Q: What surface does this minibinder cover on its target, pyridoxamine 5'-phosphate oxidase from Nocardioides?

Target: MSIPVEIADLAAALEDFGAGYLLTVSTSAGVKAVTVEPTLEGGTLLVRAPGRGTLANLAAHEAVTVLFPPREPRGHTLLVDGTATACGDTGEDVRVEPTGAVLHRPADHADGPPAPGAGGCGHDCTPVT

Starting binder: MSLAERMLAGGSAIFKRVVEEMGLEEPSEKALDGFIAAVLQAVEEGRDEVTSEELRRYIRAYS

The predicted pose of the binder on its target:
């Protein structure tokens, strides 16, 4: 279940969360996730030095999401959408302009499960038993 | 506006991009659950990247 968060309320919403993950698009719609501690400054999120891989992704695709996991089991995840640009003296930092945010909680099966641990190669594995 | 459009409007920009690459016209709220689960599982395993195939797998499984 997703509950919209107004950008004007983002500062208050962030008080309930700690570190998050900056999500960027890699090639072929893969997603890079790096741990970040953004600070909200003047209506934008400042992310310090998220790394060269993240910066390379942003050069190709400016859309980002910052995902803040819940502090409590079955709590809400905060997802902050935005567009990001490099900033800082050498372009090593990232500034996210928020465009929307939601508090999202899985309706059921929070420990849900397709992560079968099988390493994802199920269809190529020959069942030899 | 459909439920899926409301979720995309207030949901993840990265999620929007992923579902567009998959060709999903009306992703469900459970598809968003799968996306989040895929990202968090990768982080739990110490990875910093989730492939498009892994994202598709999680999204299909939750949907």
């Amino acid at each position: 279940m997703s509950i919209p968060v107004e950008i004007a309320d983002l500062a208050a919403a962030l008080e309930d969360f700690g570190a998050g993950y900056l999500l960027t698009v890699s090639t072929s719609a893969g997603v890079k996730a790096v741990t970040v501690e953004p600070t909200l400054e003047g209506g934008t999120l400042l992310v310090r030095a998220p790394g060269r891989g993240t910066l390379a992704n942003l050069a190709a695709h400016e859309a980002v999401t910052v995902l803040f996991p819940p502090r409590e089991p079955r709590g809400h995840t905060l997802l902050v959408d935005g567009t990001a640009t490099a900033c800082g003296d050498t372009g090593e930092d990232v500034r996210v302009e928020p465009t929307g945010a939601v508090l999202h909680r899985p309706a059921d099966h929070a420990d849900g499960p397709p992560a079968p641990g099988a390493g994802g190669c199920g269809h190529d594995c020959t069942p030899v038993t | 506006m459909s439920l899926a459009e409301r979720m995309l409007a207030g949901g993840s920009a990265i999620f929007k991009r992923v579902v567009e690459e998959m060709g999903l016209e009306e992703p469900s709220e459970k598809a968003l659950d799968g996306f989040i689960a895929a990202v968090l599982q990768a982080v739990e395993e110490g990875r910093d990247e989730v492939t498009s195939e892994e994202l598709r797998r999680y999204i299909r499984a939750y949907s």

A: It covers a face of beta strands, where the target's Tyr21, Leu23, Val31, Leu67 and Leu79 form a hydrophobic patch bordered by Lys32, Asp81 and His104. All structures and binding effects here are model predictions, not experimental findings. Mutations are always in the binder, and the partners they touch belong to the target.

Q: What comes of alanine 13 to proline, isoleucine 14 to glutamate, valine 18 to arginine and aspartate 33 to tyrosine?

A: Ala13 hydrogen-bonds to Thr65 and Asp81, Ile14 nestles among Leu23, Val31 and Val64, Val18 grazes Val31, and Asp33 hydrogen-bonds to His104. Predicted affinity decreases sharply. The binder shifts, positions 13, 14 and 18 disengage, and Tyr33 keeps only Pro106. Charge at a hydrophobic site is a likely cause.

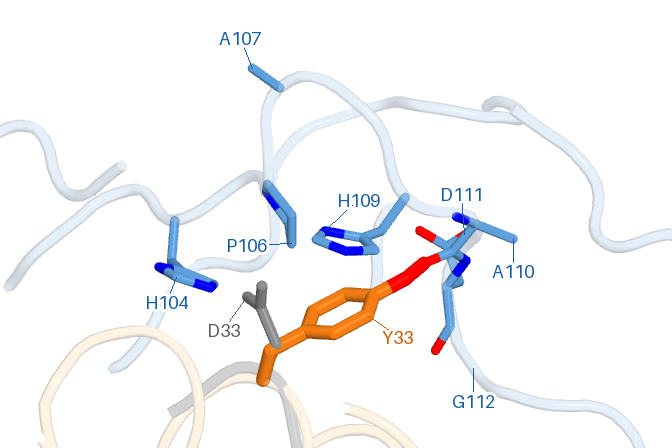
Aspartate 33 to tyrosine near the target's His104 and Pro106, with the old side chain gray, the new one orange and target residues blue. Dashes in these pictures mark polar contacts in a single prediction; the description keeps to bonds found in a majority of the models.

Q: And isoleucine 14 to proline, leucine 32 to aspartate, aspartate 48 to serine and glutamate 49 to alanine?

A: Ile14's backbone bonds to Thr65, Leu32 touches Leu79 and His104, Asp48 pairs with Lys32, and Glu49 bonds to Ser26. Computed binding goes far down. No reliable complex emerges, plausibly because hydrophobic and polar anchors disappear together.

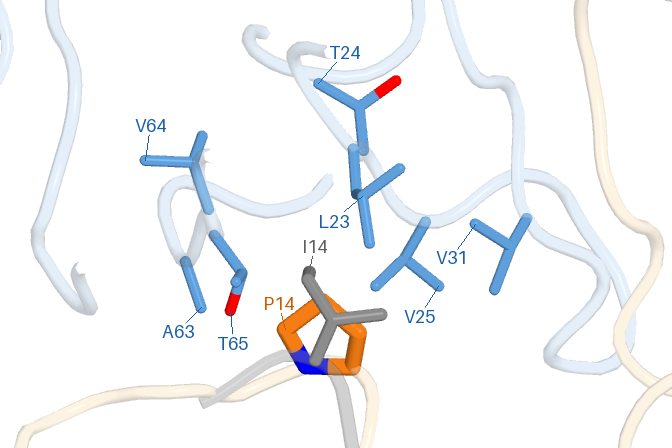
Isoleucine 14 to proline, overlaid on the earlier pose near the target's Leu23, Val31 and Thr65.

Q: What about valine 39 to methionine with serine 52 to glutamate?

A: In helices 3 and 4, these touch Leu23 and Ala29 respectively. The design underperforms in silico. Both contacts survive and Met39 adds Val31, so the contacts leave the decline unexplained.

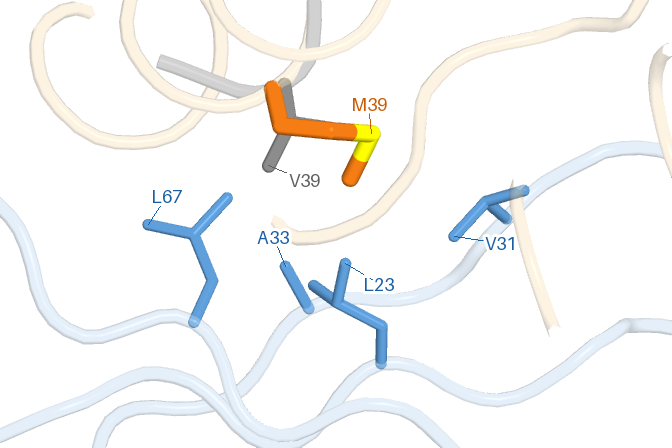
Valine 39 to methionine beside the target's Leu23 and Val31.

Q: Lysine 30 to arginine and alanine 61 to phenylalanine?

A: Lys30 skims Asp108, and Ala61 has no lasting partner. Predicted affinity decreases. Phe61 reaches Gly112 and Pro113, but Ile14 loses its Thr65 bond, suggesting a poor trade of central for peripheral contact.

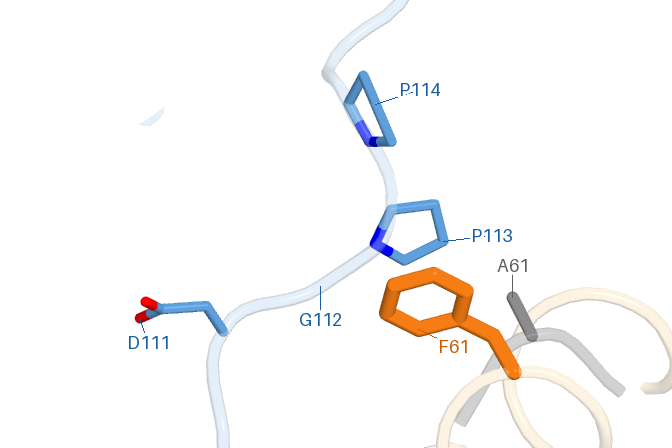
Alanine 61 to phenylalanine near the target's Gly112 and Pro113.

Q: How do methionine 1 to glutamine, isoleucine 14 to valine, arginine 17 to leucine and glutamate 21 to arginine fare?

A: Met1 is free; along helix 2, Ile14 fills its hydrophobic site, Arg17 touches Val25 and His61, and Glu21 brushes Ala29. Predicted affinity increases, making this the working design. Val14 keeps the Thr65 bond and adds Val25, Leu17 retains His61, Arg21 meets Ala29, and Glu49 gains a salt bridge to Lys32. Compact nonpolar side chains may suit this patch, though no mutation is isolated.

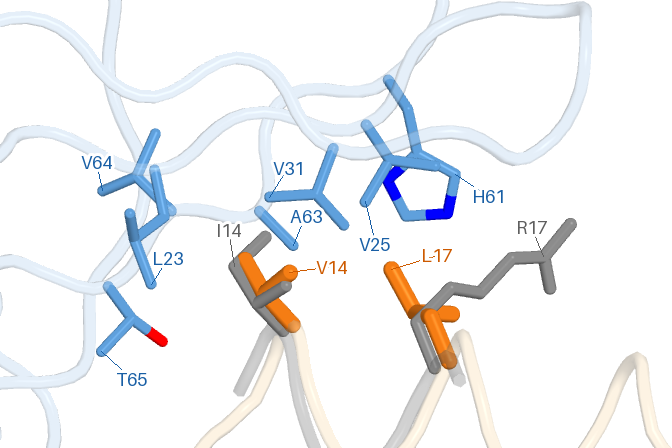
Isoleucine 14 to valine and arginine 17 to leucine near the target's Val25, His61 and Thr65.

Q: Arginine 21 to leucine, isoleucine 36 to glutamine, leucine 55 to phenylalanine and tyrosine 58 to alanine?

A: Arg21 touches Ala29; Ile36, Leu67 and His104; Leu55, Gly30 and Val31; and Tyr58, Pro116. The set is expected to reduce affinity greatly. Leu21 adds His61, but Phe55 loses Gly30, Ala58 detaches, and Gln36 turns to Thr77. That new hydrogen bond probably cannot repay the lost hydrophobic packing.

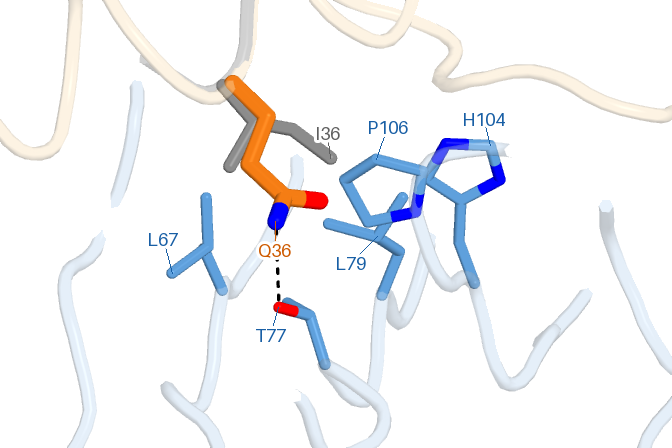
Isoleucine 36 to glutamine among the target's Leu67, Thr77 and His104.

Q: What happens with arginine 6 to tyrosine and alanine 13 to proline?

A: Arg6, in helix 1, has no regular partner, while loop residue Ala13 rests against Asp81. Computed binding goes down. Tyr6 bonds to Asp81 and Pro13 adds Ala63, but Val14 loses Val31 and its Thr65 bond. Proline may distort the neighboring backbone.

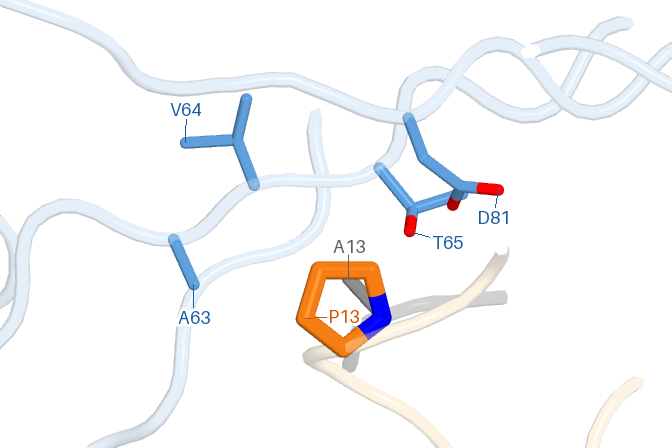
Alanine 13 to proline near the target's Ala63, Thr65 and Asp81.

Q: And arginine 6 to tyrosine with lysine 30 to arginine and serine 52 to alanine?

A: Of these, only Ser52 has a steady partner, Ala29. This outperforms in silico and becomes the working design. Ala52 keeps Ala29, Arg30 stays free, and Tyr6 bonds to Asp81 while lying against Ala101 and Val102. Its hydroxyl and ring seem suited to this mixed surface, which points to proline as the previous design's problem.

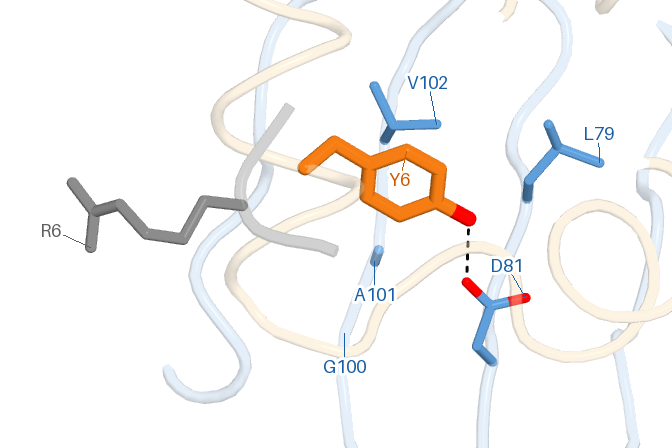
Arginine 6 to tyrosine near the target's Asp81 and Val102, with the old binder overlaid on the new pose.

Q: Leucine 17 to histidine, arginine 21 to tryptophan, aspartate 33 to glutamine and isoleucine 36 to histidine?

A: Leu17 touches His61 and Arg21 touches Ala29, while Asp33 and Ile36 both engage His104. Predicted affinity decreases steeply. The binder finds no dependable placement; disturbing two helices at once may be too much.

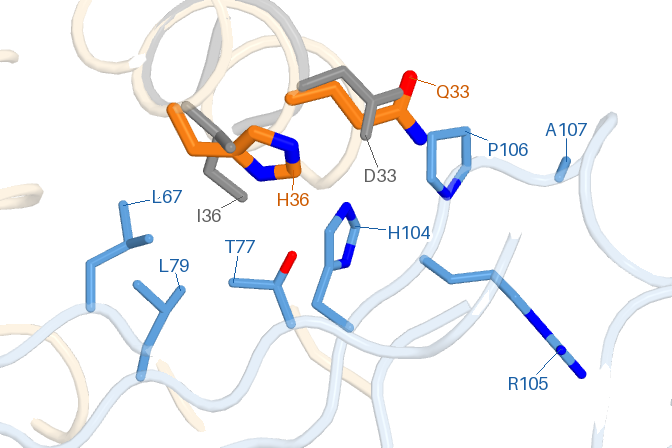
Aspartate 33 to glutamine and isoleucine 36 to histidine, overlaid on the earlier pose near the target's Leu67 and His104.

Q: What of leucine 3 to phenylalanine and arginine 21 to asparagine?

A: Leu3 grazes the target's Ser2, and Arg21 leans on Ala29. The pair is expected to enhance affinity and is carried into the working design. Phe3 sits more firmly against that serine, while Asn21 nearly leaves Ala29. The benefit may be indirect: the binder's Ser12 gains backbone bonds to Gly82 and Thr99, and Leu17 reaches Val25.

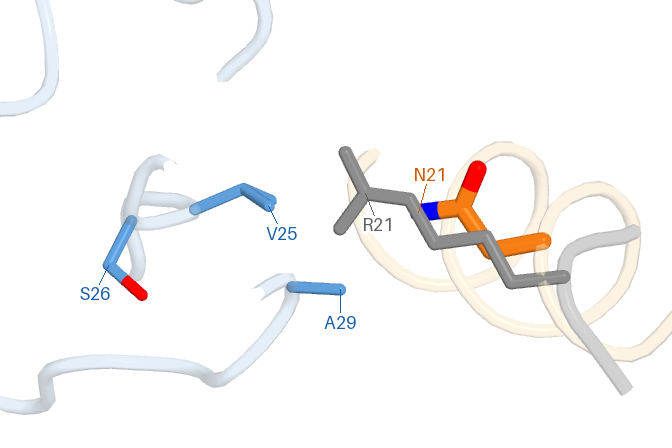
Arginine 21 to asparagine near the target's Val25 and Ala29.

Q: Phenylalanine 35 to tryptophan, isoleucine 36 to threonine and leucine 40 to glutamate?

A: These helix 3 residues cover Leu23, Leu67 and Tyr21 respectively. Computed binding goes down heavily. Trp35 keeps Leu23, Thr36 swaps His104 for Leu79, and Glu40 leaves Tyr21. Polar groups probably match this greasy stretch poorly.

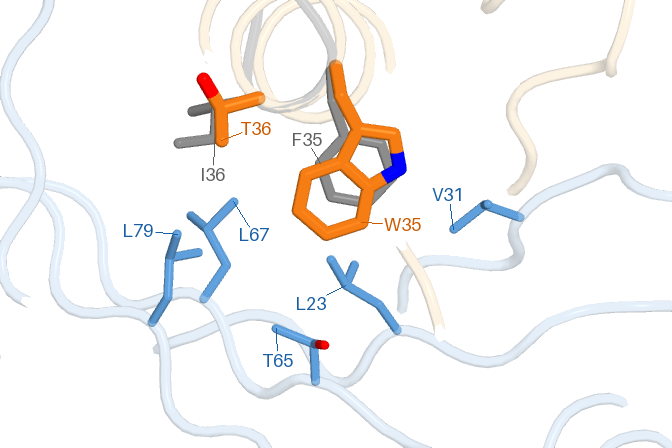
Isoleucine 36 to threonine and phenylalanine 35 to tryptophan near the target's Leu23 and Leu67, with the old binder overlaid on the new pose.

Q: How about glutamate 49 to aspartate with valine 50 to glutamate?

A: In this loop, Glu49 bonds to Ser26 and Lys32, and Val50 pairs backbones with Val31. The design badly underperforms in silico. Its position on the target is uncertain. Aspartate may fall short of its partners, and charge at 50 may unsettle the pairing.

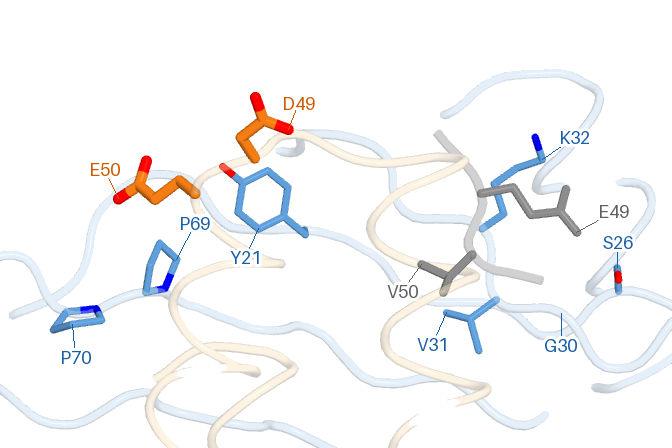
Glutamate 49 to aspartate and valine 50 to glutamate, overlaid on the earlier pose near the target's Ser26, Val31 and Lys32.

Q: Alanine 13 to valine and valine 50 to isoleucine?

A: Ala13 touches Asp81, and Val50 holds Val31 through its backbone. Predicted affinity decreases. Val13 adds Ala63 and Ile50 adds packing against Val31, yet Ser12 loses Ala63, Gly82 and Thr99. Extra bulk at 13 may displace its loop.

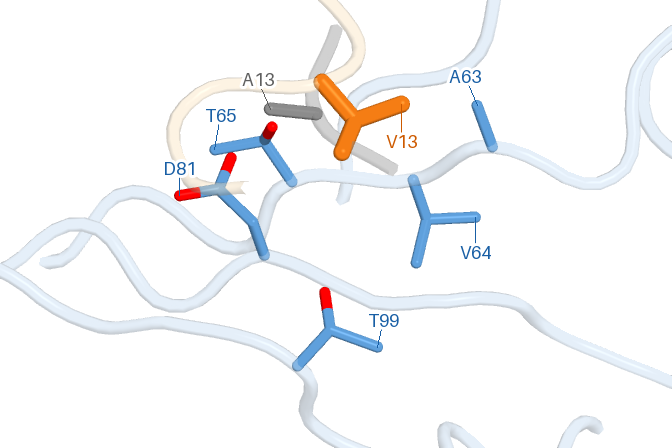
Alanine 13 to valine near the target's Ala63, Asp81 and Thr99.

Q: Serine 12 to histidine and leucine 55 to phenylalanine?

A: Ser12 bonds to Gly82 and Thr99, while Leu55 covers Gly30 and Val31. Computed binding goes down. His12 moves to Asp81 and Val102, and Phe55 again loses Gly30. Either ring could be too large for its site.

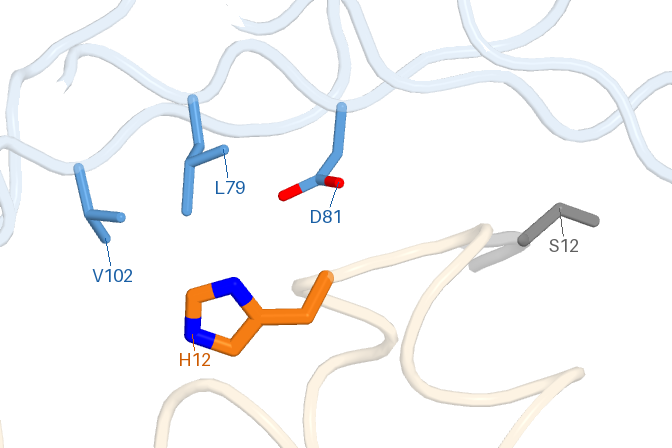
Serine 12 to histidine near the target's Asp81 and Val102, with the old binder overlaid on the new pose.

Q: What follows from glutamate 29 to aspartate, leucine 32 to aspartate, glutamate 49 to isoleucine and valine 50 to glutamate?

A: Glu29 bonds to the target's Met1 and Ser2, Leu32 covers Leu79 and His104, and Glu49 and Val50 hold Lys32 and Val31. A large decrease in affinity is predicted. The binder moves, Asp29 lets go, Asp32 loses Leu79, and Ile49 takes over the Val31 pairing from position 50. That slip and the lost anchors probably both contribute.

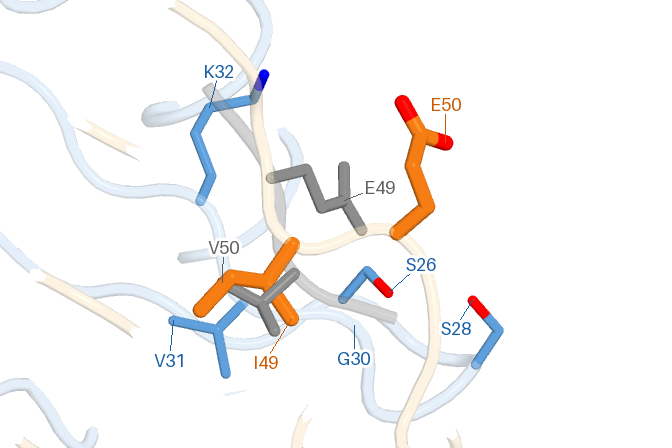
Glutamate 49 to isoleucine and valine 50 to glutamate near the target's Val31 and Lys32.

Q: Tyrosine 6 to arginine, glycine 10 to alanine and alanine 13 to glutamate?

A: Tyr6 and Ala13 both engage Asp81, and Gly10 skims Thr99. These are expected to reduce affinity. Ala10 finds Val102, but Arg6 abandons Asp81, and Glu13 bonds to that aspartate through its backbone. The missing tyrosine and neighboring negative charges may both hurt.

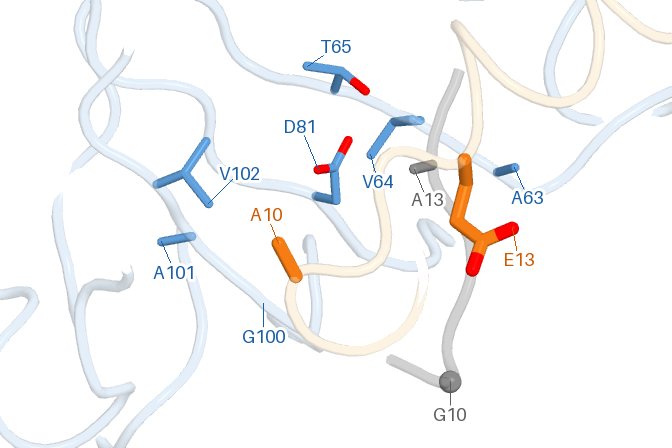
Alanine 13 to glutamate and glycine 10 to alanine near the target's Asp81 and Val102.

Q: And serine 12 to alanine with valine 14 to phenylalanine?

A: Ser12 bonds to Gly82 and Thr99, and Val14 fills the hydrophobic site while bonding to Thr65. Computed binding goes far down. Phe14 adds Thr24 and Ala63, but both residues lose those hydrogen bonds. The ring may wedge the loop away.

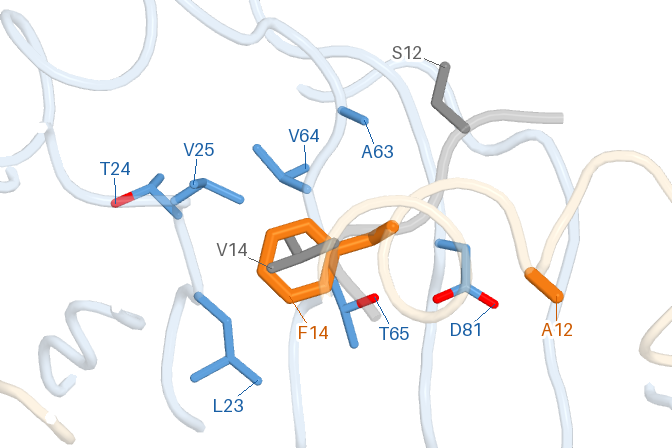
Valine 14 to phenylalanine and serine 12 to alanine near the target's Leu23, Thr65 and Asp81.

Q: Which design is best overall?

A: The working design, carrying Gln1, Phe3, Tyr6, Val14, Leu17, Asn21, Arg30 and Ala52. It far outperforms the start in silico, with a confidently modelled interface.

Final binder: QSFAEYMLAGGSAVFKLVVENMGLEEPSERALDGFIAAVLQAVEEGRDEVTAEELRRYIRAYS

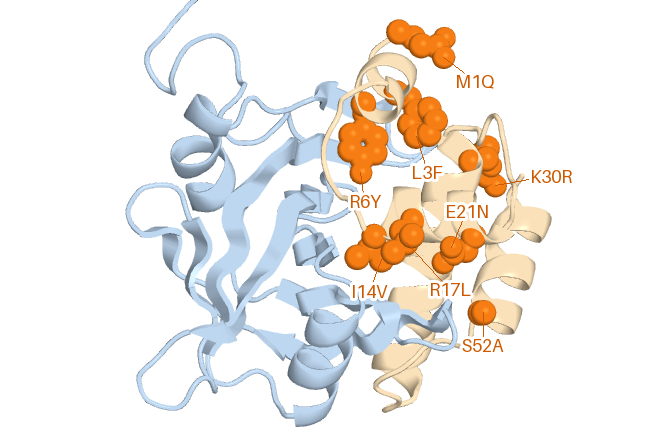
The final complex, with the target pale blue, the binder pale orange and side chains that differ from the start as orange spheres.

Q: What does this target want from a binder?

A: The predictions favor a compact hydrophobic residue at binder position 14, with its backbone bonded to the target's Thr65, and nonpolar side chains at 32, 35, 36, 39, 40 and 55 over the strands. Around that core, they favor Tyr6 at the target's Asp81, small residues at 12 and 13, Glu29 at the target's N-terminus, Asp33 at His104, Asp48 and Glu49 at Lys32, and Val50 paired with Val31.

They disfavor polar or charged groups in the core, proline at 13 or 14, bulk at 12 to 14, and glutamate at 50, though these lessons are inferred from grouped mutations. Added contacts tend not to improve predicted binding when existing backbone hydrogen bonds are the price.